# Fitting a helical minibinder to a decarboxylase domain

An arginine near the end of the target chain stands out at this site: it hydrogen-bonds to the binder's backbone while lying close to a binder arginine of like charge. It belongs to an Orn/Lys/Arg decarboxylase N-terminal domain protein from Limosilactobacillus, and the binder is a 68-residue protein of three helices. The structures are modelled, so read every effect on binding as a prediction rather than a measurement.

Target sequence: MAKLKIATTDDAKQYFTTNRKLVDVHDTDFVDVSAVVIDEDDIDVLEAVRKTEFGIPVFIETKNPDAVDAKILSQIYQLIDTNDKYDQNLVNRSIDHAATKYESKILPPFFKELQSYVRDLLVRNI

Starting binder: QSDEEDAKEFLSLILEIKKSDSLKERKRLYLRFLKLGNEVMDAIIEVFDEMAENDPDAIEEIRAIIRN

A model of the two together, with the target as the first chain:
């Protein structure tokens, strides 16, 4: 099965490596993309990805995880803390795992329901 | 750590997020939830899928506890 691309930016790509081909987030319609890696300055990209309704996992890189809005957190796969806790091997594996899972398109229905429920719990009463 | 212990920790995080009235605390717990999921997700999914096939009443009880 052919690996899909990772969509990213010049700034964000400095914090991970991958065996997948890269494409700039502004040069793709996301059809051949299995993960998106951006930073907190690129929230407009998150909106563009969500409009596709493809369910592509989105990672946001930040030096300040506590400052990220909960509504943003509920829409992404994971934050990447690029501050002093950075572990590139762990980040690379997380991105590869998320992309591989997206490419396989196999998610148990109960687990999808559970993830959706927890996202709703996070943002409740906001 | 066994797959059952990971599944218990996963459920415990969900219940803590449900109980918390503090957005700041829910965000902290949610970040741990995402990190745990990224590290052990396939094992947790397999545990829950086996439970759903072999004991669907247990899955419905978990749904009821989580939703209530």
């Amino acid at each position: 099965m052919a690996k899909l691309k990772i969509a990213t930016t010049d700034d964000a790509k400095q914090y991970f490596t991958t065996n997948r081909k890269l494409v700039d987030v502004h040069d793709t319609d996301f059809v051949d993309v299995s993960a998106v890696v951006i930073d907190e300055d690129d929230i407009d990209v998150l909106e563009a990805v969500r409009k596709t309704e493809f369910g592509i996992p989105v990672f946001i890189e930040t030096k300040n995880p506590d400052a990220v809005d909960a509504k943003i957190l509920s829409q992404i796969y994971q934050l990447i803390d690029t501050n002093d806790k950075y572990d590139q091997n762990l980040v690379n594996r997380s991105i590869d795992h998320a992309a591989t899972k997206y490419e396989s398109k196999i998610l148990p229905p109960f687990f999808k329901e559970l993830q959706s429920y927890v996202r709703d719990l996070l943002v409740r009463n906001i | 750590q066994s797959d059952e212990e990971d599944a218990k920790e996963f459920l415990s995080l969900i219940l803590e997020i449900k109980k918390s009235d503090s957005l700041k605390e829910r965000k902290r717990l949610y970040l741990r939830f995402l990190k745990l999921g990224n590290e052990v997700m396939d094992a947790i999914i397999e545990v829950f899928d086996e439970m759903a096939e072999n004991d669907p009443d247990a899955i419905e009880e978990i749904r009821a506890i989580i939703r209530n």

That target arginine is Arg124. Before it runs a helix displaying Phe110, Phe111, Leu114, Tyr117, Val118 and Leu121, and another part of the site extends from Pro65 to Leu79. Every change is made in the binder, and each mutant is compared with the template, the best design so far.

## Along the target helix and its flanks

In the starting binder, Asp49 touches target Pro108, while Arg63 and Arg67 form salt bridges with target Glu113 and rest against Phe110 and Tyr117, respectively. What does D49V+R63W+R67K do?

The mutant underperforms in silico and cannot be placed reliably on the target. Tryptophan cannot form a salt bridge and lysine has a shorter reach than arginine, so poorer pairing with Glu113 is plausible, though no change is isolated.

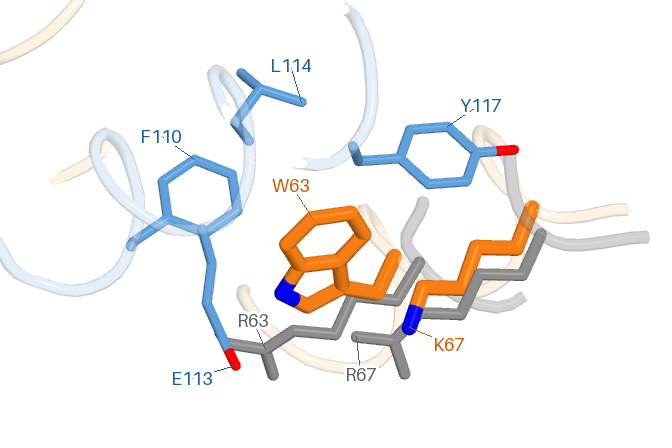
R63W and R67K beside target Phe110, Glu113 and Tyr117, with old side chains gray, new ones orange and target residues blue. Here and below, any dashes link polar atoms that lie close in one sampled model; the text follows the consensus of the predictions, so the two can differ.

Binder Asp21 only grazes target Arg124, whereas Asn38 hydrogen-bonds to target Tyr77. How does D21G+N38D fare?

It is predicted to be strongly deleterious, with no dependable binding arrangement. Aspartate adds charge and lacks asparagine's hydrogen-bond donor, while glycine may loosen the loop. Either could be responsible.

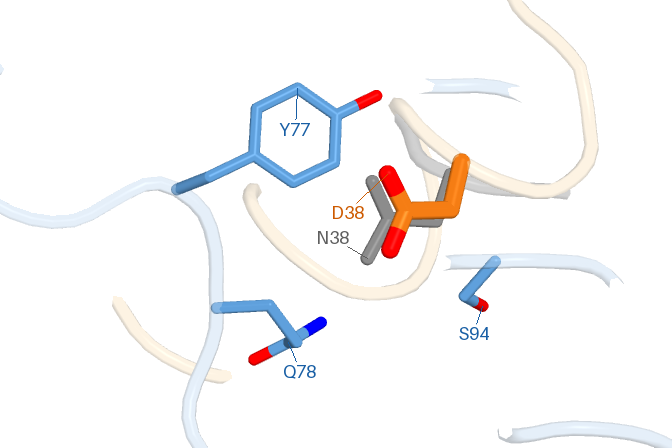
N38D overlaid on the template's pose, near target Tyr77 and Gln78.

The backbone of binder Ser20 hydrogen-bonds to target Arg124, and binder Arg26 bonds to the target backbone at Leu121, Leu122 and Arg124. What follows from S20H+R26M?

The modelled interaction gets much weaker, and the pose becomes uncertain. Methionine removes the like charge beside Arg124 but cannot donate hydrogen bonds to backbone carbonyls. That is probably a poor trade, although the histidine may also contribute.

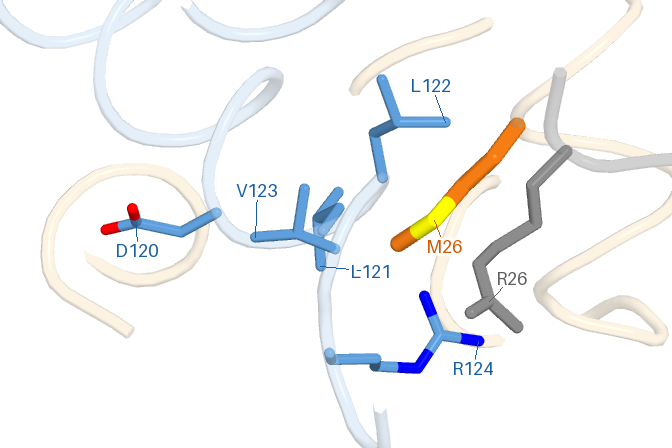
R26M overlaid on the template's pose, with target Leu121, Leu122 and Arg124.

What about I45L+R63F, where binder Ile45 sits against target Pro108 and Phe111, and Arg63 meets target Phe110 and Glu113?

This pair is predicted to be deleterious, and its contacts cannot be assigned with confidence. Phenylalanine, like tryptophan earlier, forfeits the salt bridge from position 63. Leucine's different branching could also matter.

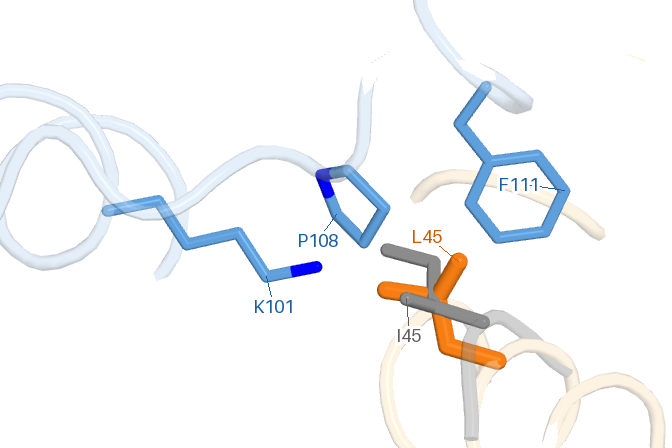
I45L among target Lys101, Pro108 and Phe111.

## The hydrophobic center and its rim

Binder Phe10 lies against target Phe111 and Leu114. What is the effect of adding a hydroxyl through F10Y?

The mutant outperforms in silico and becomes the template. Tyr10 keeps only the Phe111 contact, but binder Met41 now reaches target Tyr77 and His97, and binder Ile44 reaches Phe111. The benefit may come from a small shift in how the second helix settles.

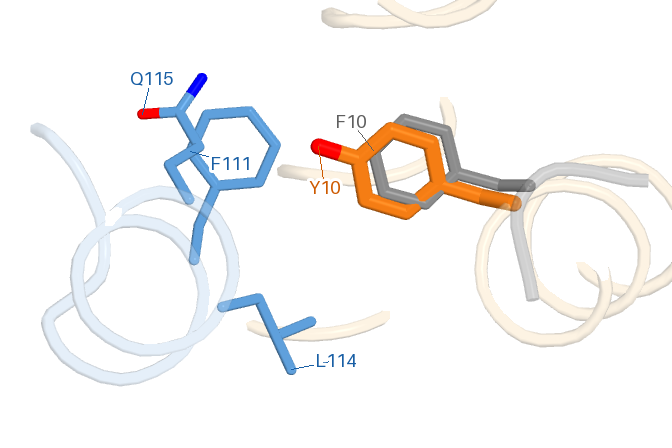
F10Y beside target Phe111, Leu114 and Gln115.

Binder Leu31 now touches target Leu73 and Leu79, Phe33 touches target Val118, and Arg67 still engages target Glu113 and Tyr117. How does L31R+F33Y+R67M compare?

The modelled interaction gets stronger, and all three changes are carried forward. Arg31 lies along target Pro65 and Leu73 and forms a salt bridge with target Asp66. Tyr33 stays on Val118, while Met67 exchanges a salt bridge for packing against target Glu113, Leu114 and Tyr117. Binder Tyr10 loses Phe111, Ile14 loses Tyr117, and Leu34 loses its backbone hydrogen bond to target Gln78. The gains apparently outweigh these losses, but this mutant cannot apportion the credit.

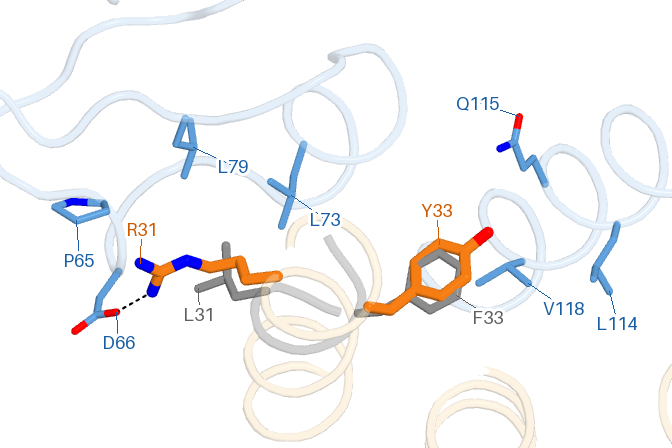
L31R and F33Y with target Pro65, Asp66, Leu73 and Val118.

Binder Lys18 leans on target Leu121 and bonds through its backbone to Arg124, which binder Lys19 merely brushes. What happens with K18L+K19W?

It underperforms badly in silico, leaving no trustworthy pose. Two hydrophobic replacements at the end of the first helix might disturb the turn that receives Arg124, and they also remove positive charge.

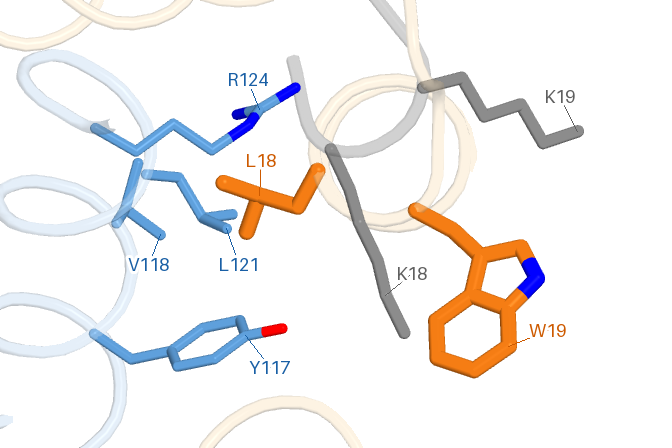
K18L and K19W overlaid on the template's pose, near target Leu121 and Arg124.

In this template, binder Asp49 has no persistent contact with the target. Does D49S make a difference?

The change is predicted to be strongly deleterious, and the binder's placement becomes unreliable. Direct contacts do not explain this. Longer-range electrostatics or the binder's own fold could be involved.

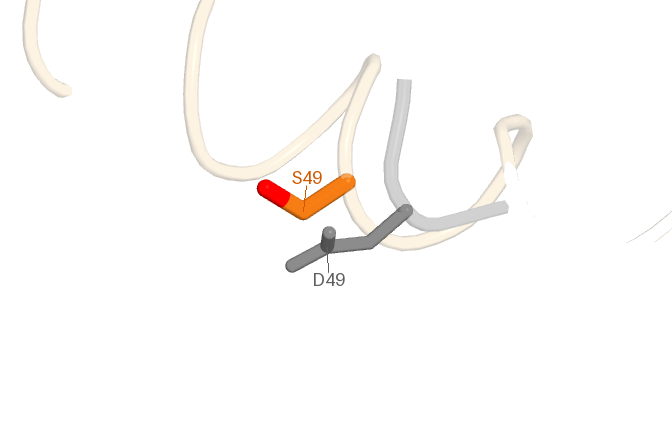
D49S overlaid on the template's pose, with no target residue close enough to draw.

Binder Tyr33 touches target Val118, Asn38 contacts target Tyr77 and bonds to its backbone, and Ile45 meets target Pro108 and Phe111. What comes of Y33F+N38S+I45F?

The modelled interaction gets far weaker. Phe33 retains Val118, Ser38 scarcely reaches target Tyr77 and His97, and Phe45 moves onto target Phe110. Binder Ile59 and Arg63 lose Phe110 and Phe48 loses Phe111, although binder Ile65 and Ile66 gain contacts. The larger ring may displace its neighbors, but any of the changes could carry the cost.

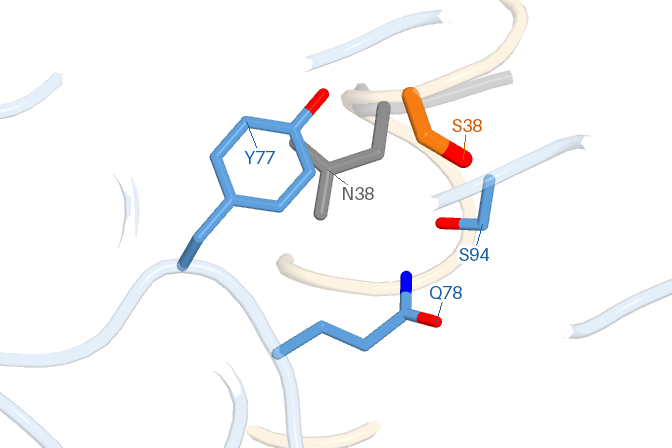
N38S near target Tyr77, Gln78 and Ser94.

Binder Arg31 pairs with target Asp66 and rests on Pro65 and Leu73, while binder Leu34 only skims target Leu73 and Ile76 through Gln78. How does R31H+L34Q perform?

It is predicted to be highly deleterious, with no well-defined pose. Histidine is shorter and mostly uncharged, so it probably gives up the salt bridge. Glutamine may also suit the partly hydrophobic surroundings poorly.

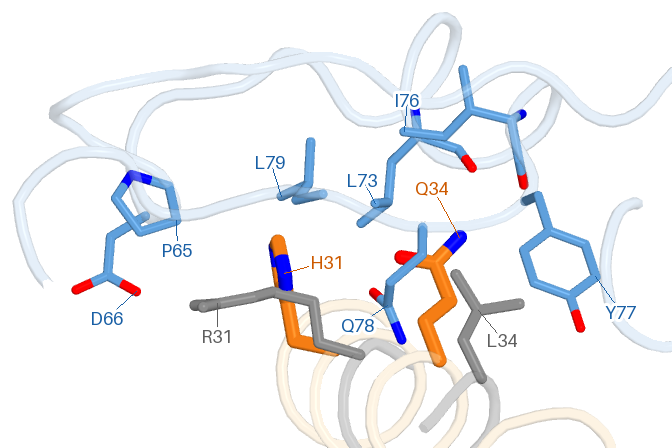
R31H and L34Q overlaid on the template's pose, with target Asp66, Leu73 and Gln78.

## Around target Phe110, Tyr117 and Tyr77

Binder Val40 makes no lasting target contact, and Ile59 rests against target Phe110. What would V40N+I59L do?

The pair is predicted to be beneficial and joins the template. Asn40 still has no consistent partner on the target, and Leu59 only grazes Phe110, so the contacts leave the gain unexplained. An adjustment within the helical bundle is one possibility.

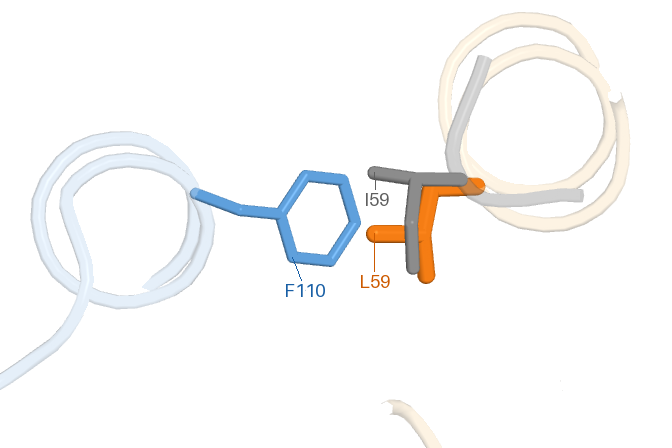
I59L beside target Phe110.

Binder Met67 spans target Glu113, Leu114 and Tyr117. How does an aromatic replacement, M67Y, compare?

It underperforms the template in silico. Tyr67 retains only Tyr117, although binder Tyr10 regains target Phe111 and binder Ile66 reaches Leu114. Flexible methionine seems to follow this surface better than a rigid ring.

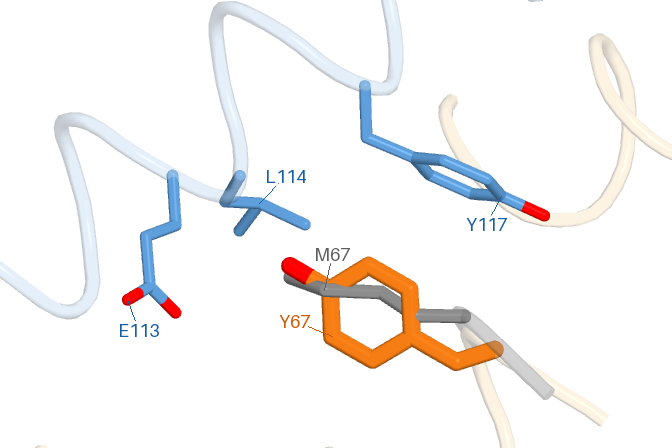
M67Y against target Glu113, Leu114 and Tyr117.

Binder Asn38 still touches target Tyr77 and hydrogen-bonds to its backbone. What does N38S do by itself?

The modelled interaction gets weaker. Ser38 contacts target Tyr77 and Gln78, and binder Leu34 also picks up Gln78, but the hydrogen bond disappears. Serine is probably too short to make it, and the added packing seems not to compensate.

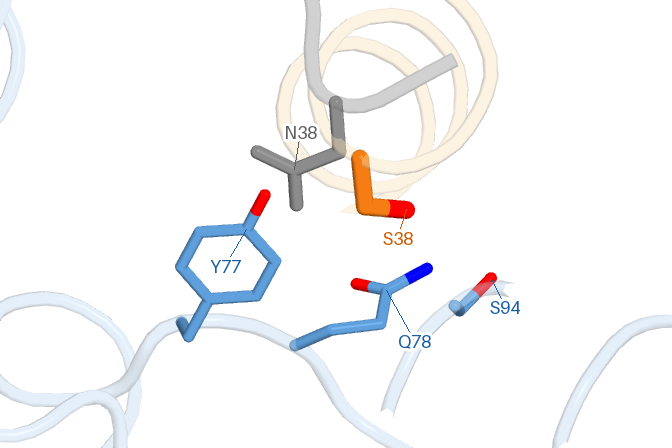
N38S with target Tyr77, Gln78 and Ser94.

Binder Arg26 bonds to the backbone of target Leu121, Leu122 and Arg124, Asn38 bonds to that of target Tyr77, and Met67 covers target Glu113, Leu114 and Tyr117. Where does R26W+N38D+M67Y land?

It underperforms by a wide margin in silico, and no pose can be trusted. M67Y was already unfavorable alone. The other changes probably add to the cost by removing donors suited to the target's backbone carbonyls.

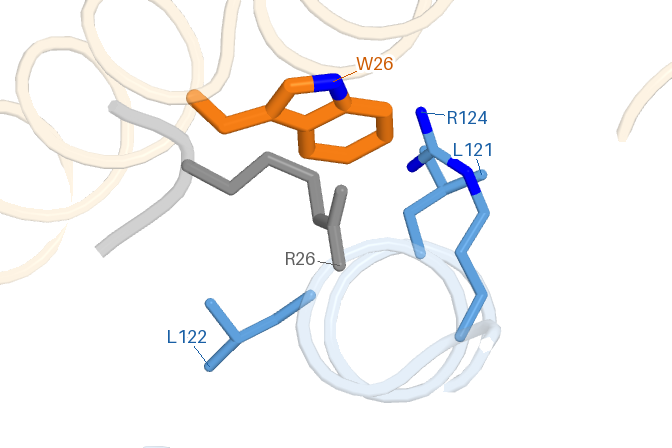
R26W overlaid on the template's pose, beside target Leu121, Leu122 and Arg124.

## Along the binder's second helix

Binder Phe48 nestles against target Phe110 and Phe111. How is the extra hydroxyl of F48Y received?

The change is predicted to be strongly deleterious. Tyr48 keeps both partners, and binder Tyr10 even regains Phe111, so the contacts offer no explanation. Perhaps the hydroxyl sheds water in this aromatic cluster without finding a hydrogen bond in return.

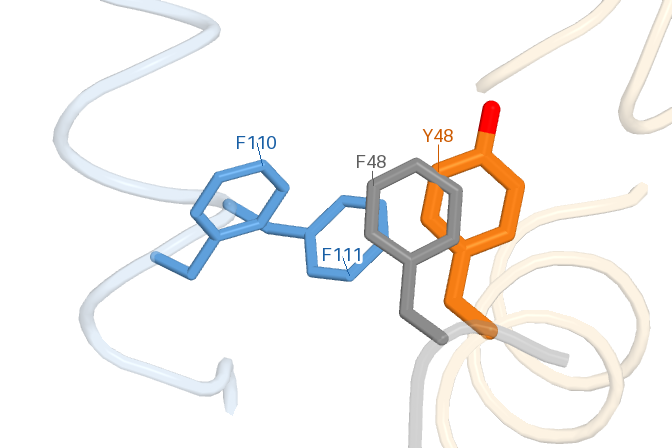
F48Y beside target Phe110 and Phe111.

Binder Tyr33 sits on target Val118. What if Y33F alone restores the starting residue?

The modelled interaction gets much weaker, although Phe33 still touches Val118. This isolates the hydroxyl as valuable in the present template and suggests that F33Y contributed to the earlier gain. The contacts do not show why, though a polar interaction within the binder is conceivable.

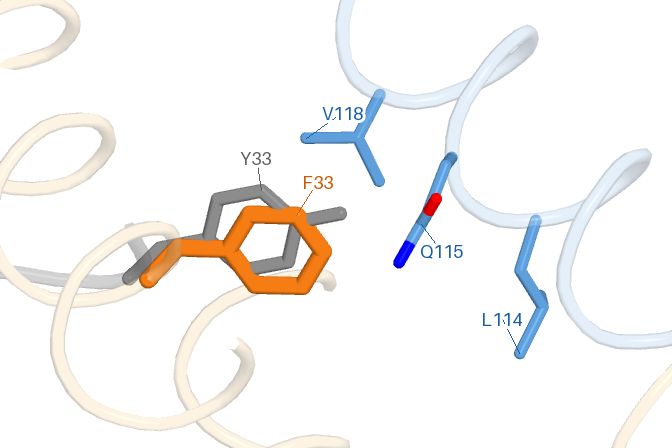
Y33F near target Leu114, Gln115 and Val118.

Binder Lys27 bonds to the backbone of target Asp66 and Val68 and lies across Ala70 and Leu73. Binder Tyr33 touches target Val118, and binder Ile66 holds target Tyr117 by packing and a backbone hydrogen bond. What results from K27L+Y33F+I66Q?

The mutant underperforms severely in silico, with its position on the target unresolved. Y33F alone could account for that. Leucine also cannot reproduce lysine's hydrogen bonds, and glutamine is less hydrophobic than isoleucine, but their separate effects are unknown.

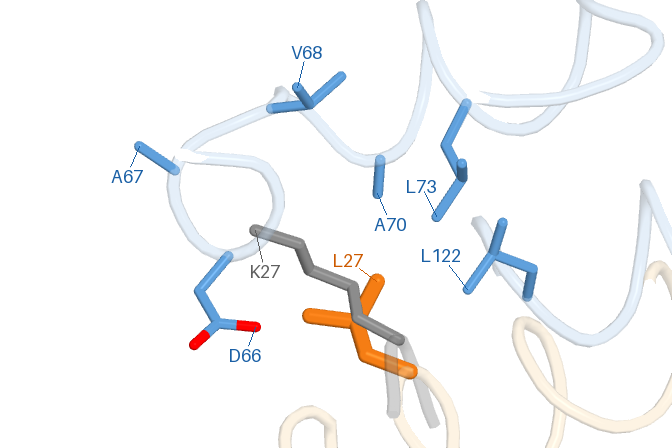
K27L overlaid on the template's pose, with target Asp66, Val68, Ala70 and Leu73.

With binder Arg26 bonded to the backbone around target Arg124, and Met67 spread over target Glu113, Leu114 and Tyr117, what does R26Y+M67W bring?

It is predicted to be strongly deleterious and yields no reliable arrangement. Methionine, tryptophan and tyrosine at position 26 have all accompanied large losses, which points to arginine's hydrogen bonds, though each came with other changes. Tryptophan at 67 may also fit poorly, as tyrosine seemed to.

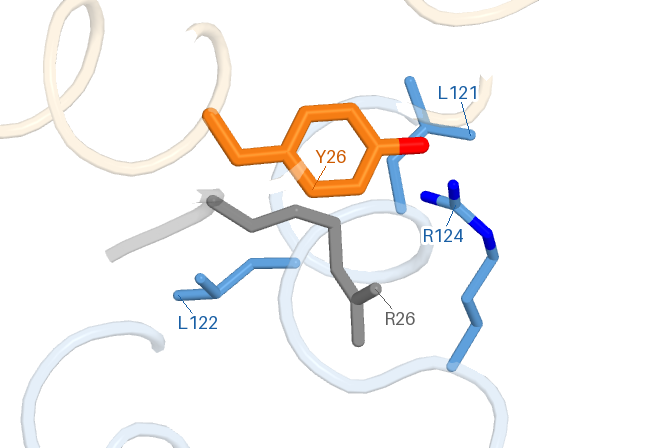
R26Y overlaid on the template's pose, near target Leu121, Leu122 and Arg124.

## The interface as a whole

The best design carries F10Y+L31R+F33Y+V40N+I59L+R67M. It far outperforms the starting binder in silico, and its interface is predicted with confidence.

Final binder: QSDEEDAKEYLSLILEIKKSDSLKERKRLYRRYLKLGNENMDAIIEVFDEMAENDPDALEEIRAIIMN

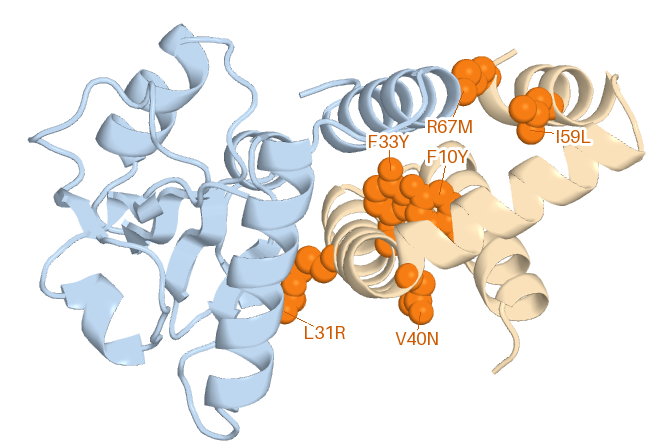
The final complex, with the target pale blue, the binder pale orange and side chains that differ from the start as orange spheres.

The predictions favor hydrophobic cover along the target helix. Binder Met41, Ile44, Ile45 and Phe48 gather around target Phe111, while binder Ile14, Ile17, Tyr30 and Tyr33 share target Leu114, Val118 and Leu121. Single changes favor tyrosine over phenylalanine at binder positions 10 and 33, the reverse at 48, and flexible methionine over tyrosine at 67.

Around this center, the favored design offers hydrogen-bond donors to the target backbone through Arg26, Lys27 and Asn38, and presents its own backbone at positions 17, 18 and 20 to target Arg124. Binder Arg31, Asp42 and Arg63 form salt bridges with target Asp66, Lys101 and Glu113, respectively. Of these binder residues, only Asn38 has support from an isolated change.

The predictions argue against serine at binder position 38 or 49, even though Asp49 lacks a stable target contact. With less certainty, because the changes came in combination, they also discourage replacing the binder's Lys18, Arg26, Lys27 or Arg63 with hydrophobic or aromatic side chains.